Designing a minibinder against Coq4

The target was bacterial Coq4, a protein involved in making coenzyme Q (ubiquinone). The binding site lay among loops and helices near the C-terminal end of the sequence shown.

Target sequence: MNNLFKTIKYLRKQLIIWLFENSQRIYTRLFKHHESWHISKSDLLKMPKPSFGRHLGDFLNKNNFELIPKVERHDCYHVLCGYSTNVEDEIALQCLCYGNGKRSLYLYGAIILGVTILPDYYAYYYKSYKTGKSANPFHHFDYKKLLHVSIEDFRKTIFSKPELYNLNLIQS

Starting minibinder, 81 residues: MSEEKRELLAIAVYFAYLAGFGAENIMRIFRGLESRELSEFSESFRERARAFVEEKGLEIPENIDNEEVLKAFVEEVEARR

Here is the predicted structure of the unmutated complex.
């Protein structure tokens, strides 16, 4: 019986992954004509090690991603807030952004579908929502202008010490 | 005490300029920073914030606990952009 529940959880995760991948393809096609930052991953990787831009470059490189128009800001949320790319982390990050004040049809869909299909991490989603709600506003920043700022200083401006601890960005 | 809050306001102004935001976000960031201790921020970041405010010729008021004084200052900061 325990193995059956693990198998069902695995299948639910695969369904969410499939939905996110296909919705990203549709979303990218609809917005492919939006102006990009005109900054490559290699440009980011040349930036000083403490900079937000270098950490963004490292995140993209680790995941074999490229900067995609209209998606740049979402990747910046991952880097700023310390969220990985597992499906439960993507859902939790959307909950964090919702708490912080972000509102969009894509965000509503991701949260509703994600929580419905993968409710197993509800405590994590709620904690992420609460952390985003208490943090300083970050979701609407012009992140292109912030690439040269130290990621440590950036995070400390947005998040209090308890919030940084909740995000696993500091110890004790 | 008042000086510590003034430095936190300098941080809020500096960061809002970097982020490309106006008066409303300066206020929101400052309100989020108000209860924090200055020691939570690196000395280099605090120095950059103070230097930025000086470079722009901005003078942070002495009595920023007064809502009207604070709002007038933040509006002046936005007007100088």
């Amino acid at each position: 019986m325990n193995n059956l529940f693990k198998t069902i959880k695995y299948l639910r995760k695969q369904l969410i992954i499939w939905l996110f991948e296909n919705s990203q393809r549709i979303y990218t096609r609809l917005f492919k004509h939006h102006e990009s930052w005109h900054i490559s991953k290699s440009d980011l990787l040349k930036m000083p090690k403490p900079s937000f831009g270098r950490h963004l470059g490292d995140f993209l490189n680790k995941n074999n991603f490229e900067l995609i128009p209209k998606v740049e800001r979402h990747d910046c949320y991952h880097v700023l807030c310390g969220y990985s790319t597992n499906v439960e982390d993507e859902i939790a990050l959307q909950c964090l952004c919702y708490g912080n004040g972000k509102r969009s049809l894509y965000l509503y869909g991701a949260i509703i579908l994600g929580v419905t299909i993968l409710p197993d991490y509800y405590a994590y989603y709620y904690k992420s929502y609460k952390t985003g709600k208490s943090a300083n506003p970050f979701h609407h920043f012009d992140y292109k202008k912030l690439l040269h700022v130290s990621i440590e200083d950036f995070r400390k401006t947005i998040f209090s010490k308890p919030e940084l601890y909740n995000l696993n960005l500091i110890q004790s | 005490m008042s000086e510590e809050k003034r430095e936190l306001l300098a941080i809020a102004v500096y960061f809002a300029y970097l982020a490309g935001f106006g008066a409303e976000n300066i206020m929101r960031i400052f309100r989020g920073l108000e209860s924090r201790e200055l020691s939570e921020f690196s000395e280099s970041f605090r120095e950059r914030a103070r230097a930025f405010v000086e470079e722009k010729g901005l003078e942070i008021p002495e009595n920023i606990d007064n809502e009207e004084v604070l709002k007038a200052f933040v509006e002046e900061v936005e007007a100088r952009r």

Below, residues numbered 135 and above belong to the target, and all others to the binder. All structures were predicted, and each effect came from comparing modelled interfaces, with nothing measured experimentally.

1. The first round tried F15I+G32I. In helix 1, Phe15 lay against Phe141, Leu146, Phe154 and Thr157, while Gly32 in helix 2 grazed Asn136. Computed binding stayed about level, so the starting design remained the current lead. Ile15 kept only the Thr157 contact and Ile32 rested on Asn136, but their separate effects could not yet be judged.

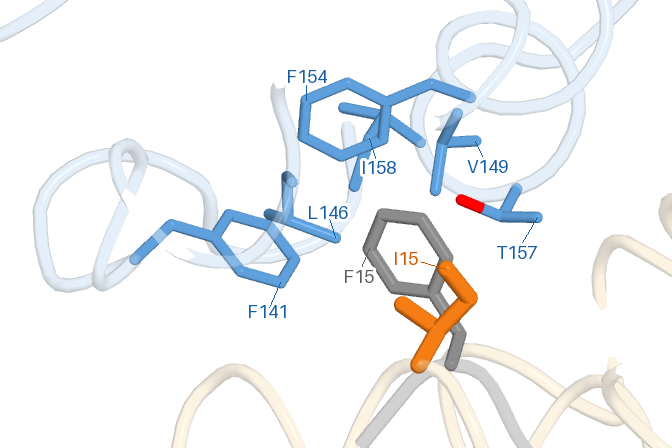
F15I, with the old side chain gray, the new one orange and target residues, including Phe141, Leu146 and Thr157, blue. Here and below, any dashes link polar atoms that lie close in one sampled model; some don't hold up in repeat predictions, and the text doesn't count them.

2. N25S changed a helix 2 asparagine that only brushed Pro137. The modelled interface was essentially unchanged, and the mutation was set aside. Ser25 just reached His140, so one marginal polar contact had apparently replaced another.

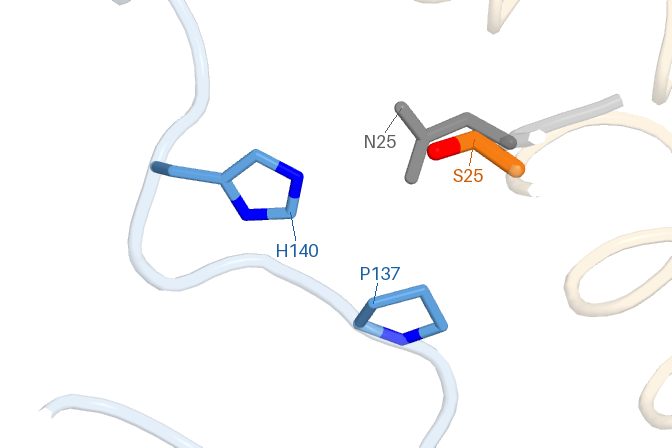
N25S beside target Pro137 and His140.

3. F15I was next tested alone, again removing the ring that met Phe141, Leu146, Phe154 and Thr157. Computed binding went up sharply, and this variant became the current lead. Ile15 touched Phe141 and Thr157, and binder Phe45 also settled against Thr157. The smaller side chain may have let the binder seat better. By comparison, G32I seems to have cancelled this gain in round 1.

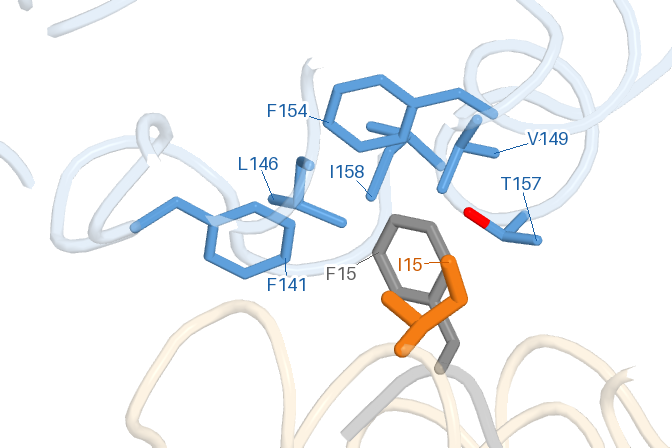
F15I among target Phe141, Leu146, Phe154 and Thr157.

4. L9R+F41L altered Leu9 in helix 1, which had no lasting target contact, and the loop residue Phe41, which leaned on Lys156 and Thr157. The pair was predicted to weaken binding severely and was dropped. The binder could no longer be placed reliably. Losing the aromatic ring may have loosened the loop, or a charge at position 9 may have disturbed the fold.

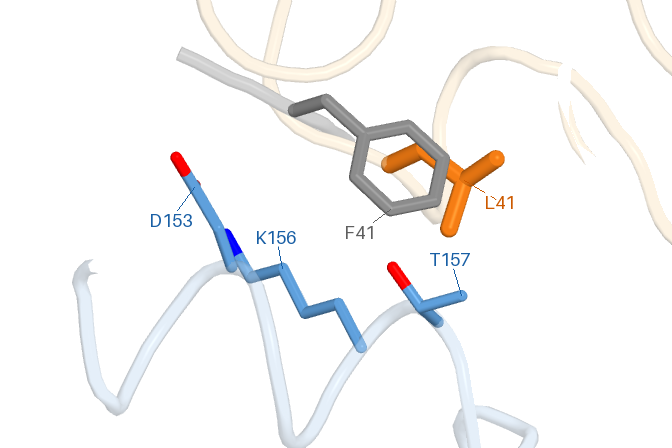
F41L near target Asp153, Lys156 and Thr157.

5. Y14A+F45A trimmed Tyr14 in helix 1, which skimmed Val149, and Phe45 in helix 3, which covered Val149, Asp153 and Thr157. The modelled interface deteriorated greatly, and neither mutation was kept. No dependable binding arrangement emerged. Loss of the broad Phe45 surface is a plausible cause, although Tyr14 may also have mattered.

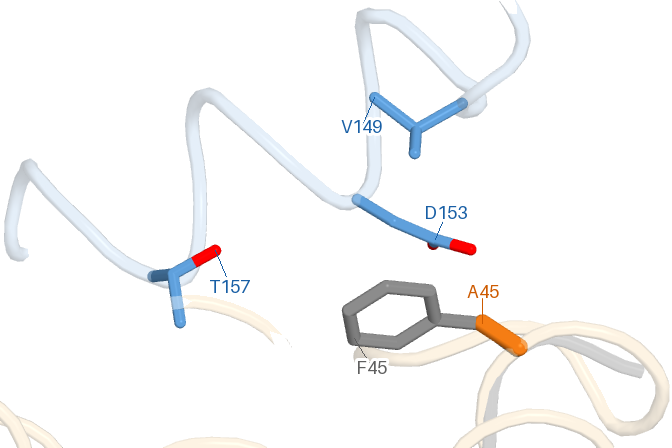
F45A facing target Val149, Asp153 and Thr157.

6. G32T+R36Y replaced the glycine beside Asn136 and a loop arginine that touched Ser160 and hydrogen-bonded to the backbone of Lys156 and Phe159. The modelled interface improved, and both mutations entered the current lead. Thr32 hydrogen-bonded to Asn136. Tyr36 lay against Lys156, Ser160, Lys161 and Leu164 while bonding to the backbone of Phe159 and Lys161. Elsewhere, Tyr14 gained a hydrogen bond to His148, and Ile15 left Phe141. A neutral ring probably suits this lysine-flanked patch better than a positive charge, though the round did not separate the mutations.

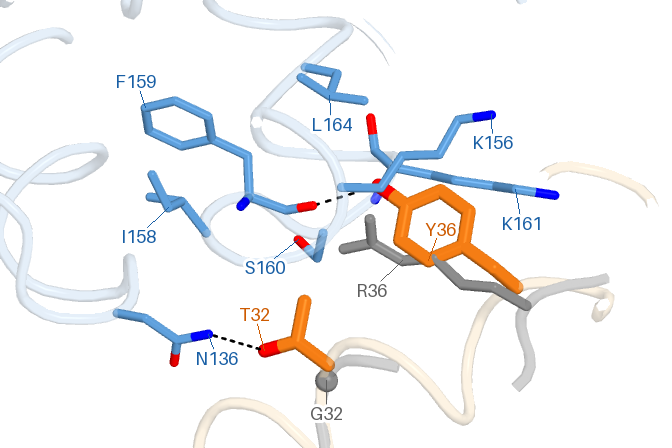
G32T+R36Y near target Asn136, Lys156, Lys161 and Leu164, with the old binder overlaid on the new pose.

7. Y36R restored arginine in place of the tyrosine spanning the patch from Lys156 to Leu164. Computed binding went down, so tyrosine stayed. Arg36 bonded to the backbone of Lys156 and Phe159 but packed only against Lys156. Because Thr32 was present in both designs, this reversal showed a contribution from tyrosine itself, probably through its wider packing.

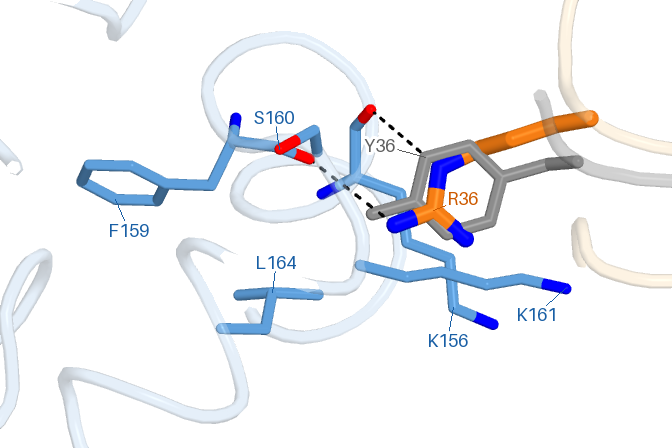
Y36R beside target Lys156, Phe159, Ser160 and Lys161.

8. N25M+Y36F changed the asparagine at the edge of Pro137 and removed the hydroxyl from Tyr36, which had bonded to the target backbone. Predicted binding hardly moved, and the current lead stood. Met25 nestled against Pro137 and Phe141, while Phe36 preserved the ring's packing without the hydrogen bonds. A gain at one position may have offset a loss at the other.

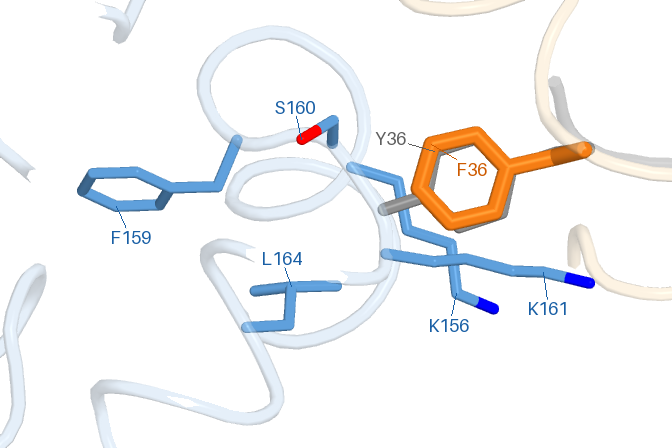
Y36F with target Phe159, Ser160, Lys161 and Leu164.

9. F21A+N25M paired the same replacement of Asn25 with shortening the loop residue Phe21, which rested on His140 and Phe141. This combination was predicted to strengthen binding and became the current lead. Met25 again met Pro137 and Phe141, Ala21 scarcely reached Phe141, and Ile15 picked up Val149. Flexible, nonpolar methionine plausibly suits that proline and aromatic surface, and this time Tyr36 was intact. Removing bulk at position 21 may also have helped.

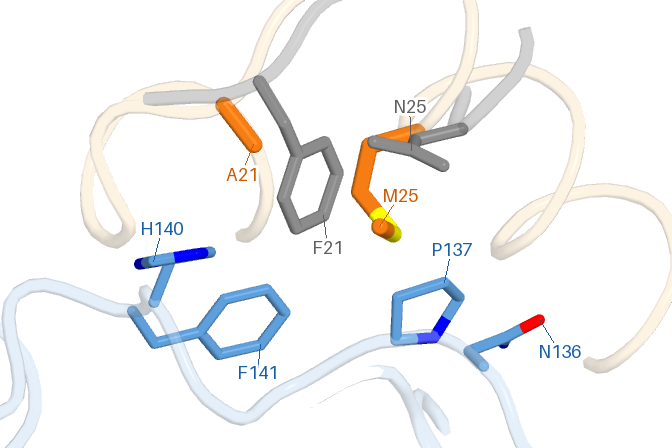
F21A+N25M around target Pro137, His140 and Phe141.

10. S42N exchanged a loop serine that hydrogen-bonded to Asp153 through both side chain and backbone. Computed binding held steady, and serine was retained. Asn42 kept those bonds, packed against Asp153 and added a hydrogen bond to Ser150. Extra contacts need not bring a benefit, perhaps because polar groups must give up water to make them.

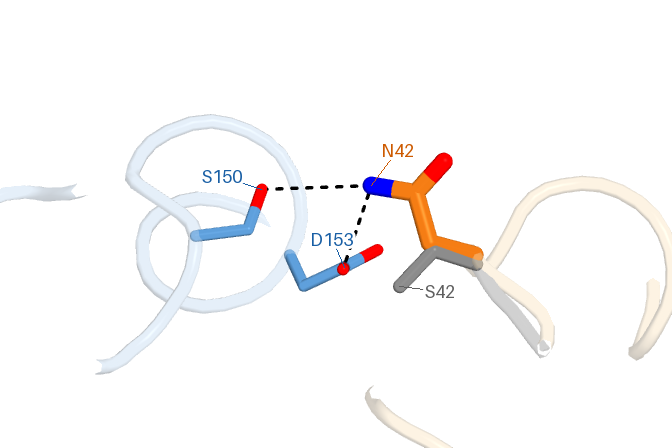
S42N next to target Ser150 and Asp153.

11. Y36D+S42V replaced the tyrosine lying along Lys156, Ser160 and Lys161 and the serine bonded to Asp153. Computed binding fell steeply, and the variant was discarded. Its position on the target was too uncertain to assign contacts. Aspartate might seem suited to nearby lysines, but it lacks the ring's surface and reach, while valine cannot form serine's side-chain hydrogen bond. Either loss could have been responsible.

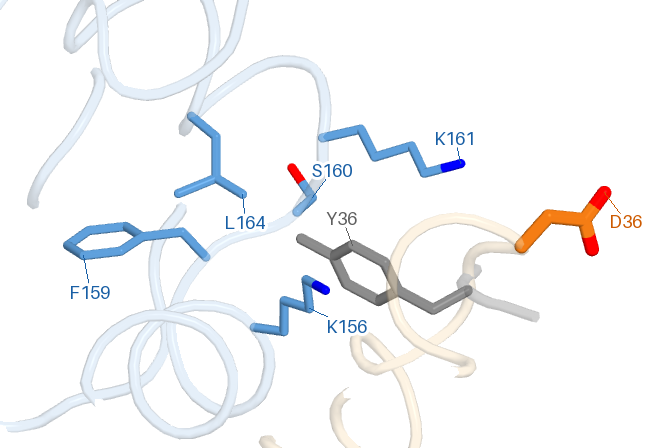
Y36D near target Lys156, Ser160 and Lys161, with the variant overlaid on the earlier pose.

12. L18E+E40M changed Leu18 in helix 1, which touched Leu146 and His148, and the loop residue Glu40, which had a salt bridge to Lys161 and a backbone hydrogen bond to Lys156. The modelled interface was comparable, leaving the current lead in place. Glu18 lay against Lys145 and Leu146, and Met40 against Lys161. Glutamate's carbon chain may have partly stood in for leucine, and the salt bridge appeared dispensable here.

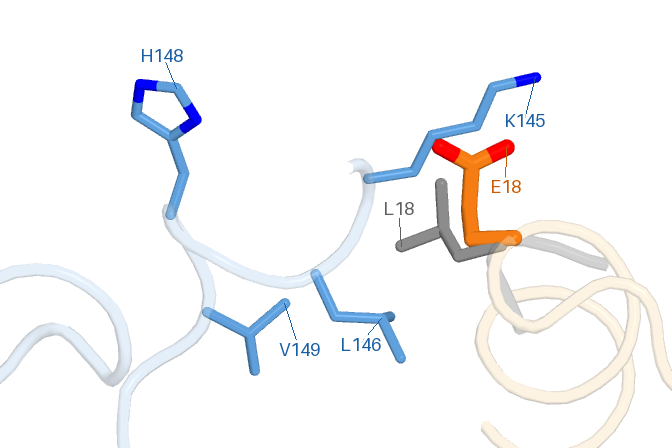
L18E beside target Lys145, Leu146 and His148.

13. I15F+E40D restored phenylalanine where Ile15 contacted Val149 and Thr157, and shortened the glutamate paired with Lys161. Little change in binding was predicted, and neither mutation was adopted. Phe15 regained its original contacts, while Asp40 held Lys156 without the salt bridge. The contacts do not explain the contrast with round 3. The preference at position 15 may have shifted with the intervening mutations, or Asp40 may have compensated.

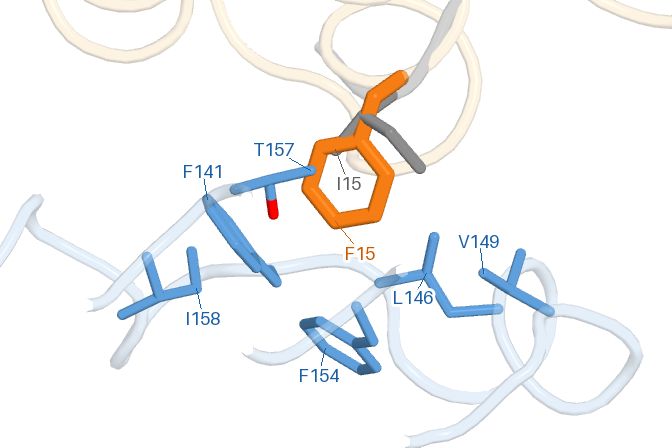
I15F among target Phe141, Leu146, Phe154 and Thr157.

14. A21G+E40I removed the methyl group bordering Phe141 and the charge that engaged Lys161. Computed binding was much as before, so the current lead was kept. Gly21 had no persistent contact, and Ile40 leaned on Lys156. Neither replaced side chain seemed essential.

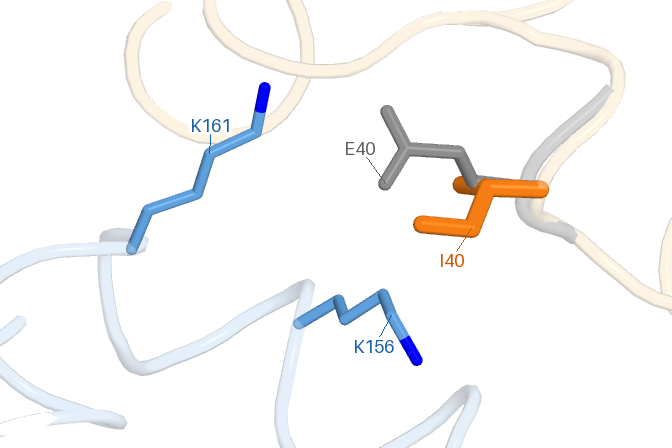
E40I near target Lys156 and Lys161.

15. L18G+E40Y took away the leucine against Leu146 and His148 and put a ring in place of the glutamate bridging to Lys161. The modelled interface deteriorated, and the pair was rejected. Gly18 only grazed Lys145, while Tyr40 packed against Lys156 and kept the backbone bond. Since position 40 had tolerated varied replacements, glycine was the likelier cause, through lost packing or a less stable helix.

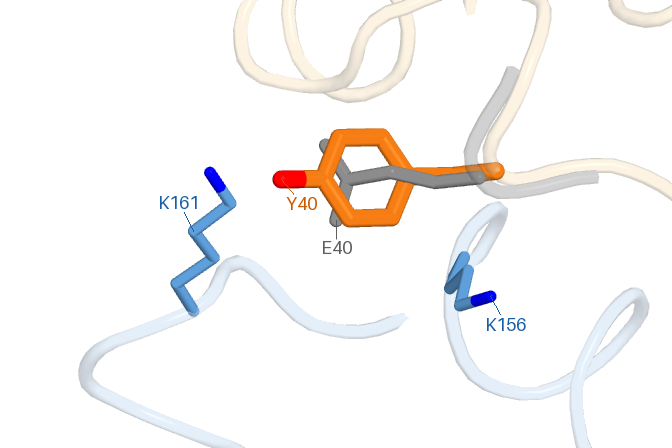
E40Y near target Lys156 and Lys161.

16. R28L replaced a helix 2 arginine that rested on Pro137. There was no appreciable shift in computed binding, and arginine remained. Leu28 also met Pro137, and its backbone bonded to Asn136. The proline contact probably depends on nonpolar surface, which both side chains offer.

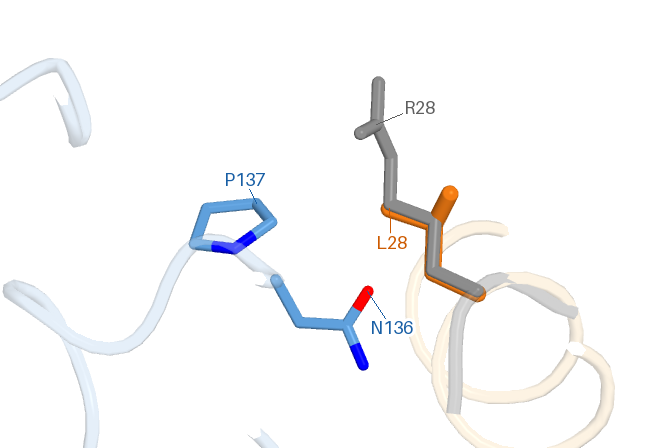
R28L beside target Asn136 and Pro137.

17. I29N+R48I changed Ile29 in helix 2, which touched Thr157, and Arg48 in helix 3, which lay at the fringe of His148 and Val149. The mutations were predicted to weaken binding greatly and were not kept. No trustworthy placement of the binder resulted. A polar residue at position 29 may have disrupted packing at the interface or within the binder, but R48I could not be excluded as the cause.

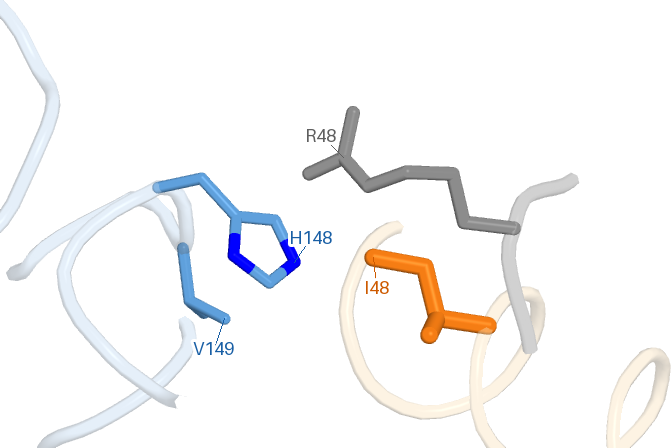
R48I near target His148 and Val149, with the variant overlaid on the earlier pose.

The best design overall came from round 9 and carried F15I+F21A+N25M+G32T+R36Y. Its computed binding was far above that of the start, and its interface was predicted with confidence.

Final sequence: MSEEKRELLAIAVYIAYLAGAGAEMIMRIFRTLESYELSEFSESFRERARAFVEEKGLEIPENIDNEEVLKAFVEEVEARR

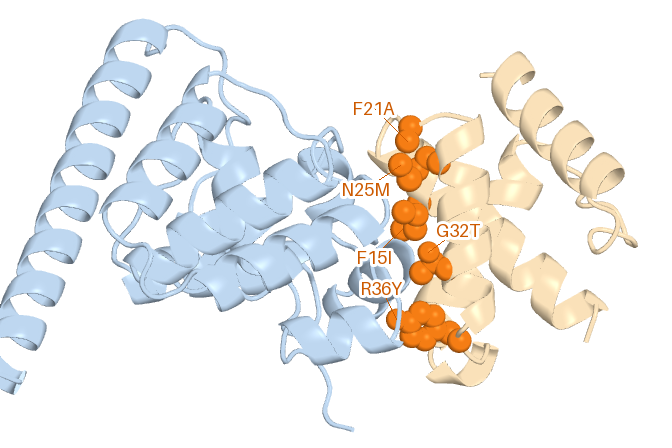
The whole final complex, with the target pale blue, the binder pale orange and side chains that differ from the start as orange spheres.

For this target, the predictions favor nonpolar packing supported by well-placed hydrogen bonds. On the binder, Ile15, Ile29, Leu33 and Phe45 cover the target surface around Val149 and Thr157, Leu18 meets Leu146, and Phe41 meets Asp153 and Lys156. Tyrosine is favored at position 36, where it both packs and bonds to the target backbone. So is methionine at 25, against Pro137 and Phe141, when accompanied by a small residue at 21. Compact hydrogen-bonding side chains at 32 and 42 suit Asn136 and Asp153. Positions 28 and 40 appear more permissive, and the advantage of isoleucine at 15 may depend on context.

The predictions argue against arginine at 36 and probably isoleucine at 32. Evidence from paired mutations also suggests avoiding aspartate at 36, glycine at 18, valine at 42, polar replacements at 9 or 29, and loss of the aromatic rings at 41 and 45.